# Replacements in a minibinder against molybdopterin oxidoreductase

A strand leucine in an archaeal molybdopterin oxidoreductase offered a binder both a nonpolar side chain to lean on and a backbone to hydrogen-bond with. The site also included a run of threonines and a hydrophobic helix face. All structures and binding outcomes here were predicted by computation, and none was measured in an assay.

Target sequence: MKNEIICISCPLGCYLTVNHNQNKLKNVIGNRCSLGLNYAKKEILNPERTLTTTVKVSNGNLPLVSVKTSQPIPKNKIFSAMKLLAKIKIDAPVEIGEKIIQNIFDTNANVIATKNIIKMKK

Starting 68-residue binder: DDDDDEYTVFLRVYKVPNYKGPLPLFQIAATILNKDGEVEHFIDVLVEFKNFEDAVRKALELIREALQ

This is the structural model for those sequences.
């Protein structure tokens, strides 16, 4: 399997062709420095993704609040994070930027609210 | 089935409590993940329908439209 990626580690912007099989790096073609090779290794071997989803809210004007990870987390933890967040229930009010979970799965990422939810009075 | 376009959908449909409009209000939320763990689409909308079943039908339609 071959992917072309643009290296952003240096001002030259080298084009890299990466040959890999099932997350095993076979070779990298087109790199002009070791920075390009390290960039290709990171994306192939340790892919990271940002997650956006919702969390259940009690006593709010809406039953769900949108949330996101504060930074990318390992790809292999995305589905576990979804399943954990689907089970969490928090109480209104919720403020934008509020940490719903700190340091999820020891990734140094937080799960933060992206919407305000006000508490229902009635 | 087309394995190249495999998606995982986390769908949530909830009735909004204490809504006083002409029809019940529902919050439809969905996170659509591709097989690489990327969020392809995120849906979070409010819609009025007579009942829960119609809100779910709309949610499935929104998912189909997102994936075209």

Each variant was made from, and compared with, the template, meaning the best design up to that point. Replacements always refer to the binder.

## V45->T

The predicted affinity of the V45->T variant came out far behind the template's. V45, on the binder's fourth strand, had no lasting contact with the target, and the variant could not be placed reliably. Threonine swaps a methyl for a hydroxyl, but the contacts did not explain why that mattered.

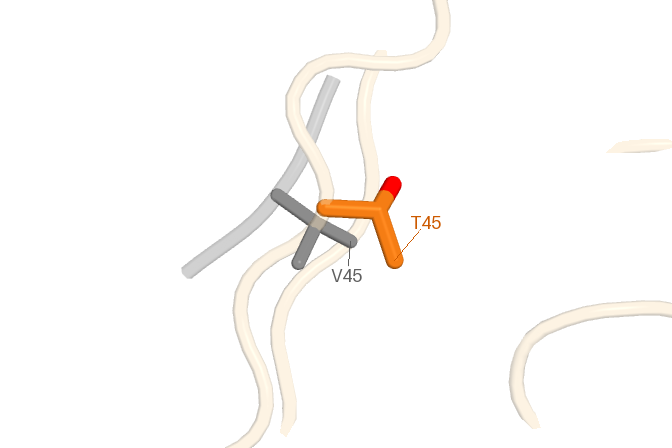
V45->T laid onto the template's pose, with the old side chain gray and the new one orange; target residues, blue in close-ups, are too distant to appear. Throughout, dashed lines are the polar contacts of just the one model drawn; some don't hold up in repeat predictions, and the text doesn't count them.

## F10->I + R12->F

Modelled engagement of the target by the F10->I + R12->F variant waned sharply. Binder F10 had rested on target F79 and M82, while R12 touched target L64 and hydrogen-bonded to the backbone of target T54 and A86. No dependable pose remained. Either the lost ring at 10 or the added ring at 12 could have spoiled the fit.

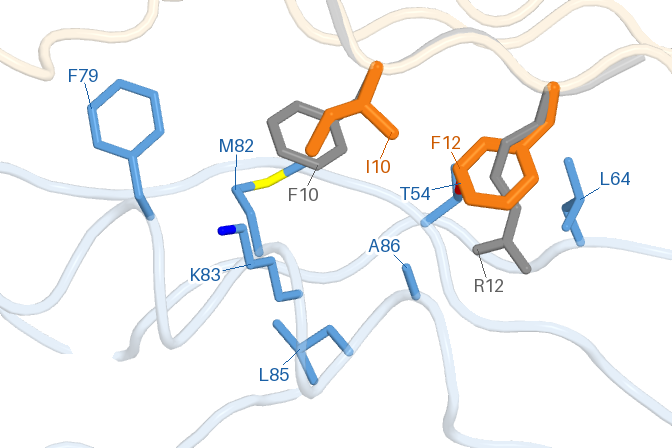
F10->I + R12->F laid onto the template's pose, among target residues including T54, L64, F79, M82 and A86.

## Q27->N

Bearing Q27->N, the binder was predicted to bind much less strongly. Q27, on its third strand, had lain against target P63 and L64 and hydrogen-bonded to the L64 backbone. Asparagine kept the packing but lost the bond, probably because it is one methylene shorter. The pose shifted, and binder D36 lost its backbone hydrogen bond to target R49.

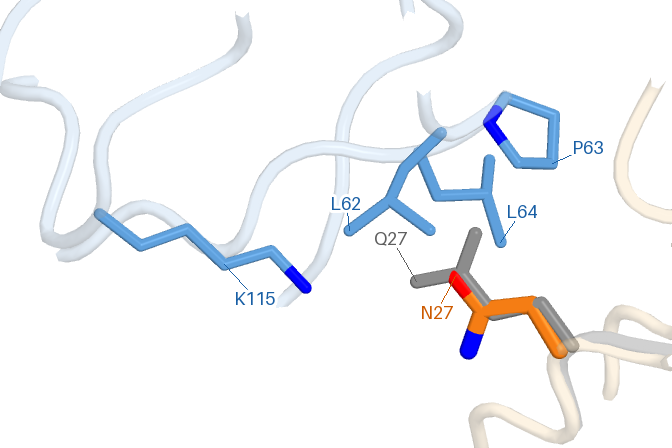
Q27->N beside target L62, P63, L64 and K115.

## R12->G

In computed affinity, the R12->G variant came out behind the template. Glycine gave up this loop position's hydrogen bonds and its contact with target L64, and the bond from binder D36 to target R49 also went. Having no side chain, it may have left L64 less covered and the loop too flexible.

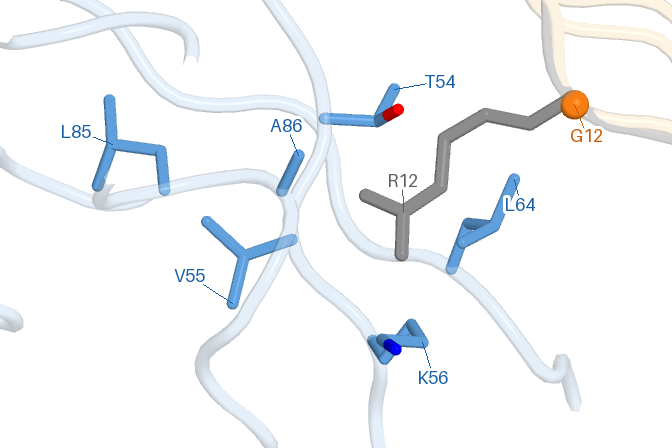
R12->G with target T54, V55, K56, L64, L85 and A86.

## Q27->E + F42->Y

Predicted engagement fell steeply with Q27->E + F42->Y, and no trustworthy pose emerged. Glutamate put a charge where glutamine had bonded to the backbone of target L64. Tyrosine added a hydroxyl to a fourth-strand ring that had covered target T52, T53, T54 and S66. This variant could not separate the two effects.

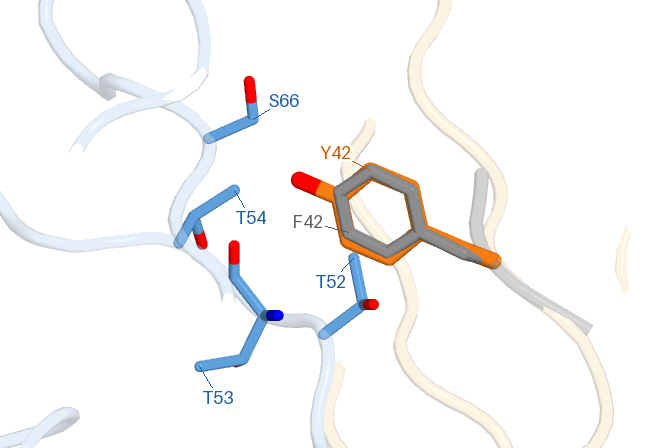
F42->Y laid onto the template's pose, with target T52, T53, T54 and S66.

## T31->R + L33->K

With T31->R + L33->K, the binder was expected to bind far more weakly. On its third strand, T31 had hydrogen-bonded to target T53 and the T52 backbone and touched target M82, while L33 met target I78 and F79. The variant had no reliable placement. Long, positively charged side chains probably suited this close, largely nonpolar patch poorly, though neither was tried alone.

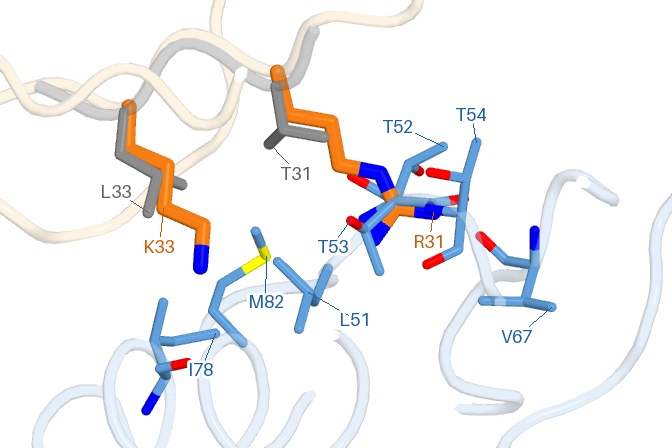
T31->R + L33->K laid onto the template's pose, near target residues including T52, T53, I78 and M82.

## R12->P

The predicted affinity of the R12->P variant came out ahead, and it became the template. Proline gave up arginine's hydrogen bonds but stayed against target L64. New packing appeared between binder F10 and target A86, binder T31 and target T53, and binder L33 and target M82. The compact, rigid ring may have steadied the loop and let the strands settle closer.

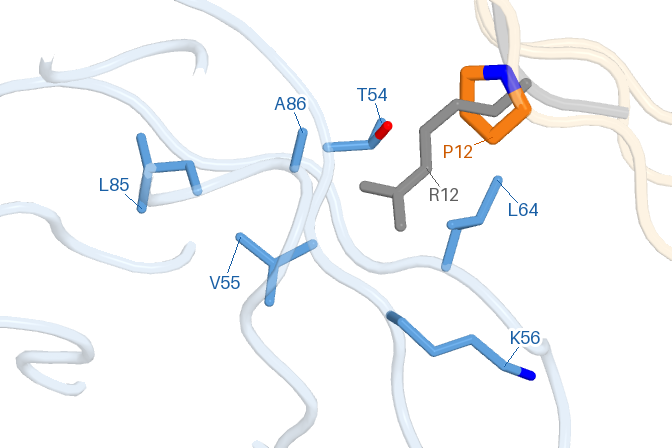
R12->P with target T54, V55, K56, L64, L85 and A86.

## V45->T

Modelled engagement waned greatly when V45->T was made in the proline-bearing template. Neither residue at 45 held a contact with the target, yet binder L33 came away from target M82. That suggested an indirect effect through the binder's sheet.

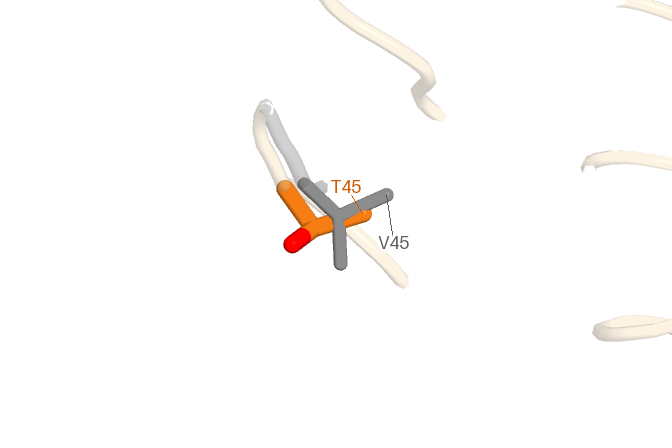
V45->T, with no target residue near enough to draw.

## F26->Y

Carrying F26->Y, the binder was predicted to bind about as strongly as before, and the template was kept. Neither ring at this third-strand position engaged the target, which may be why the hydroxyl was tolerated. A salt bridge between binder E38 and target R49 disappeared without evident cost.

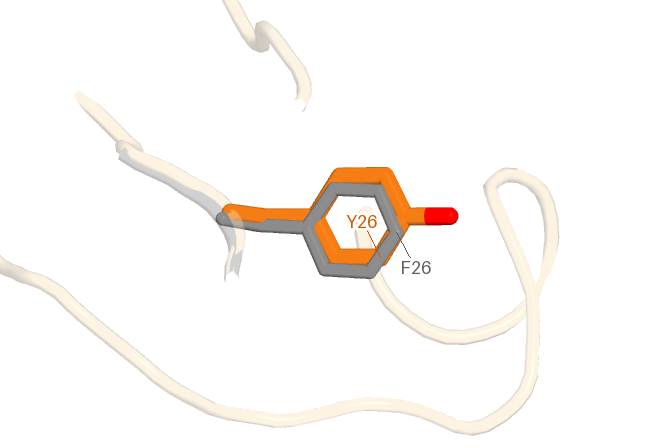
F26->Y, with no target residue in drawing range.

## Y14->V

The computed affinity of the Y14->V variant came out roughly even with the template's, so tyrosine stayed. On the second strand, Y14 had touched target K56, P63 and L64. Valine reached only P63 and L64, suggesting that a small nonpolar side chain could do the essential work.

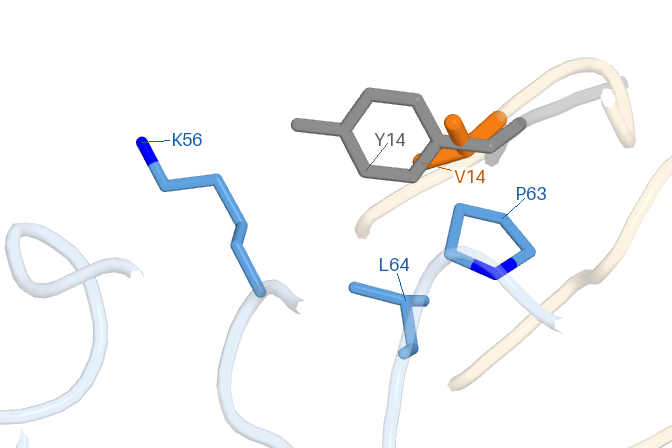
Y14->V beside target K56, P63 and L64.

## Q27->E

Predicted engagement by the Q27->E variant dropped heavily. Glutamine had fitted against target P63 and L64, whereas glutamate gave no credible pose. The two are nearly the same size, but a carboxylate cannot donate a hydrogen bond and is costly to bury, which probably made it a poor partner for the L64 backbone.

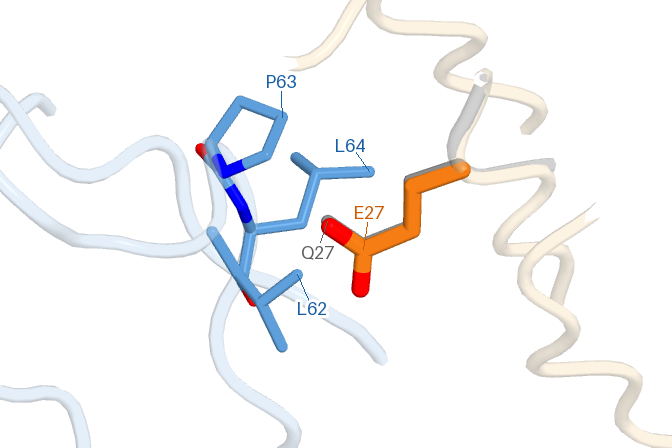
Q27->E laid onto the template's pose, with target L62, P63 and L64.

## Y14->F

Bearing Y14->F, the binder was modelled as binding less strongly. Phenylalanine touched target K56, P63 and L64 just as tyrosine had, so the contacts offered no explanation. A simple need for the hydroxyl seemed unlikely, because valine had managed without one.

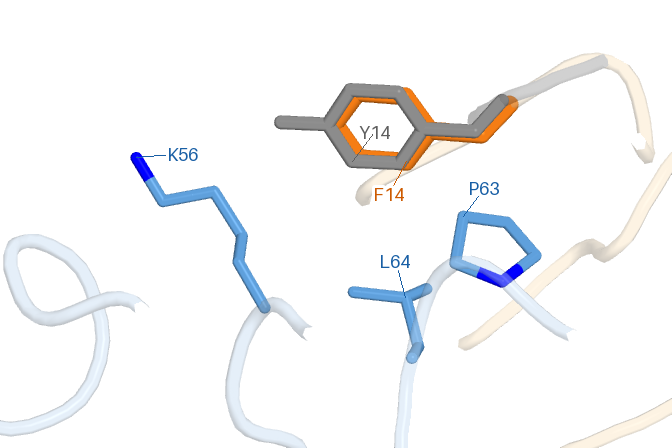
Y14->F beside target K56, P63 and L64.

## E6->G + V45->T

Set against the template, the E6->G + V45->T variant came out far behind in predicted affinity. Neither position had a lasting target contact before or after. The pose nevertheless moved, and binder D36 lost its backbone bond to target R49 and its salt bridge with target K75. V45->T alone had already been very costly, so the loop glycine's share was unclear.

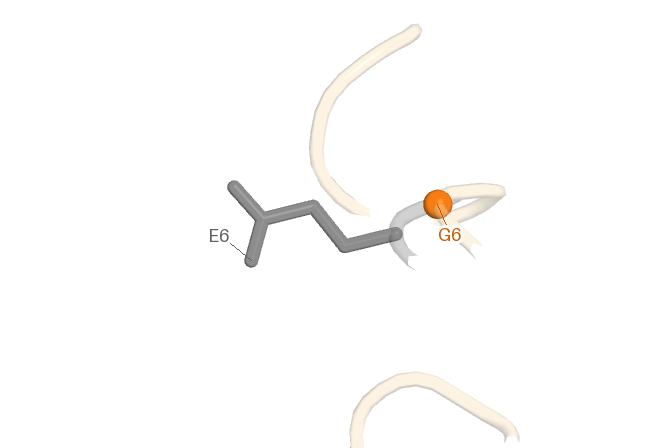
E6->G, with no target residue close enough to show.

## F26->Y + F42->H

Computed engagement by the F26->Y + F42->H variant waned sharply. Position 26 stayed out of contact. Histidine kept phenylalanine's packing on target T52 and T53 but lost T54 and S66. Binder D44 gained a hydrogen bond to target S66, while binder D36 lost its bond to target R49. Since F26->Y alone had been about neutral, the smaller, more polar ring at 42 was the likely cause.

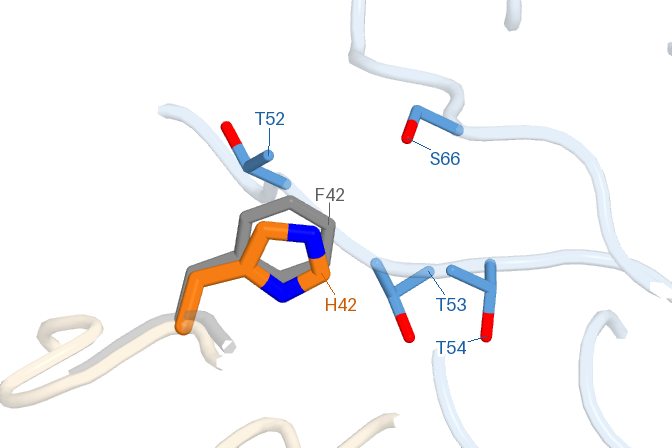
F42->H with target T52, T53, T54 and S66.

## D2->H + I63->V

With D2->H + I63->V, the binder was predicted to bind more strongly, and both replacements joined P12 in the template. One removed a negative charge near the N-terminus, and the other trimmed a side chain in the helix. Neither position held a target contact before or after, so the gain was unexplained and could not be assigned to either.

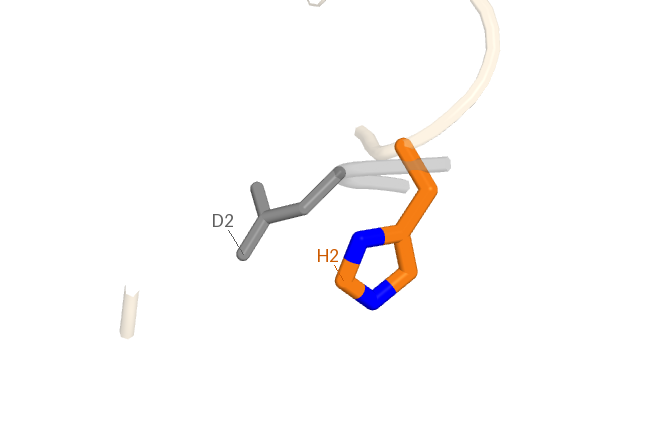
D2->H, with no target residue near enough to draw.

## V45->T + F49->E

The predicted affinity of the V45->T + F49->E variant came out about even, leaving the template unchanged. Neither strand position 45 nor loop position 49 steadily touched the target in either design. The earlier penalty for threonine evidently depended on context, though whether E49 or the updated template offset it was unresolved.

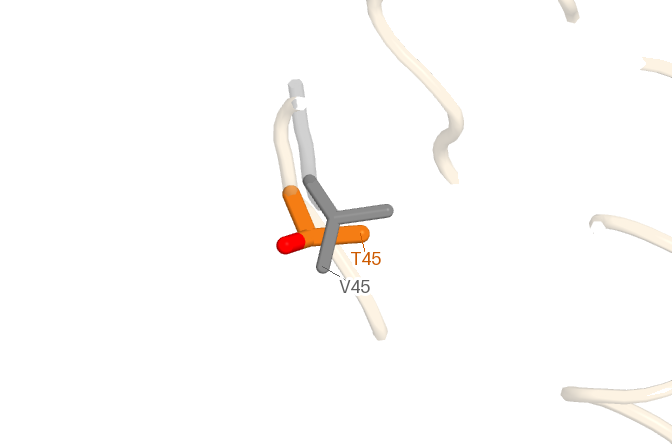
V45->T, with no target residue in drawing range.

## D5->N

Modelled engagement by the D5->N variant waned. The replacement removed a charge from the binder's acidic N-terminal loop while keeping the side chain's size. Neither residue made a persistent target contact, so the interface did not account for the decline.

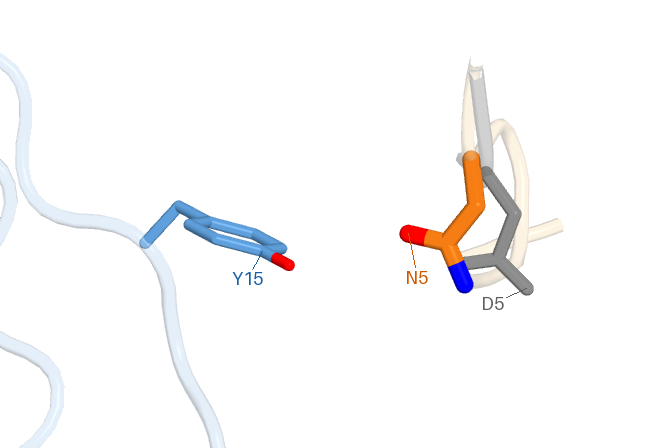
D5->N near target Y15, with the template laid onto the variant's pose.

## R12->P + D2->H + I63->V

The best design overall carried these three replacements. It had a confidently modelled interface and was predicted to bind better than the starting binder.

Final sequence: DHDDDEYTVFLPVYKVPNYKGPLPLFQIAATILNKDGEVEHFIDVLVEFKNFEDAVRKALELVREALQ

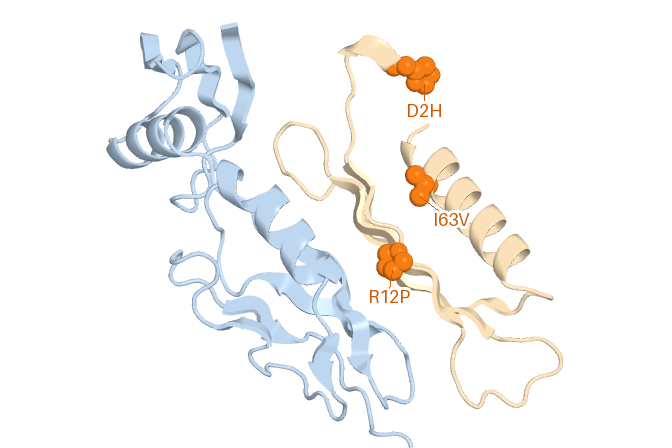
The whole final complex, with the target pale blue, the binder pale orange and the side chains from D2->H, R12->P and I63->V as orange spheres.

## What the predictions favored

Around target P63 and L64, the predictions favored glutamine at binder position 27, apparently because its neutral amide reached the L64 backbone. Shortening or charging it was very costly. Proline at 12 did better than arginine despite giving up hydrogen bonds, whereas glycine did worse. Position 14 accepted tyrosine or valine more readily than phenylalanine.

Along the target's threonine strand and helix, the favored binder kept aromatic F42, small hydrogen-bonding T31, and nonpolar F10 and L33, although these were only varied in paired replacements. Binder D36 paired with target R49 and K75, and its bond to R49 was missing in several variants predicted to be weaker.

The predictions argued against histidine at binder position 42, long positive side chains together at 31 and 33, and, in most settings tried, threonine in place of V45. They favored nonpolar packing around a few well-placed hydrogen bonds, and remained sensitive to binder residues with no direct hold on the target.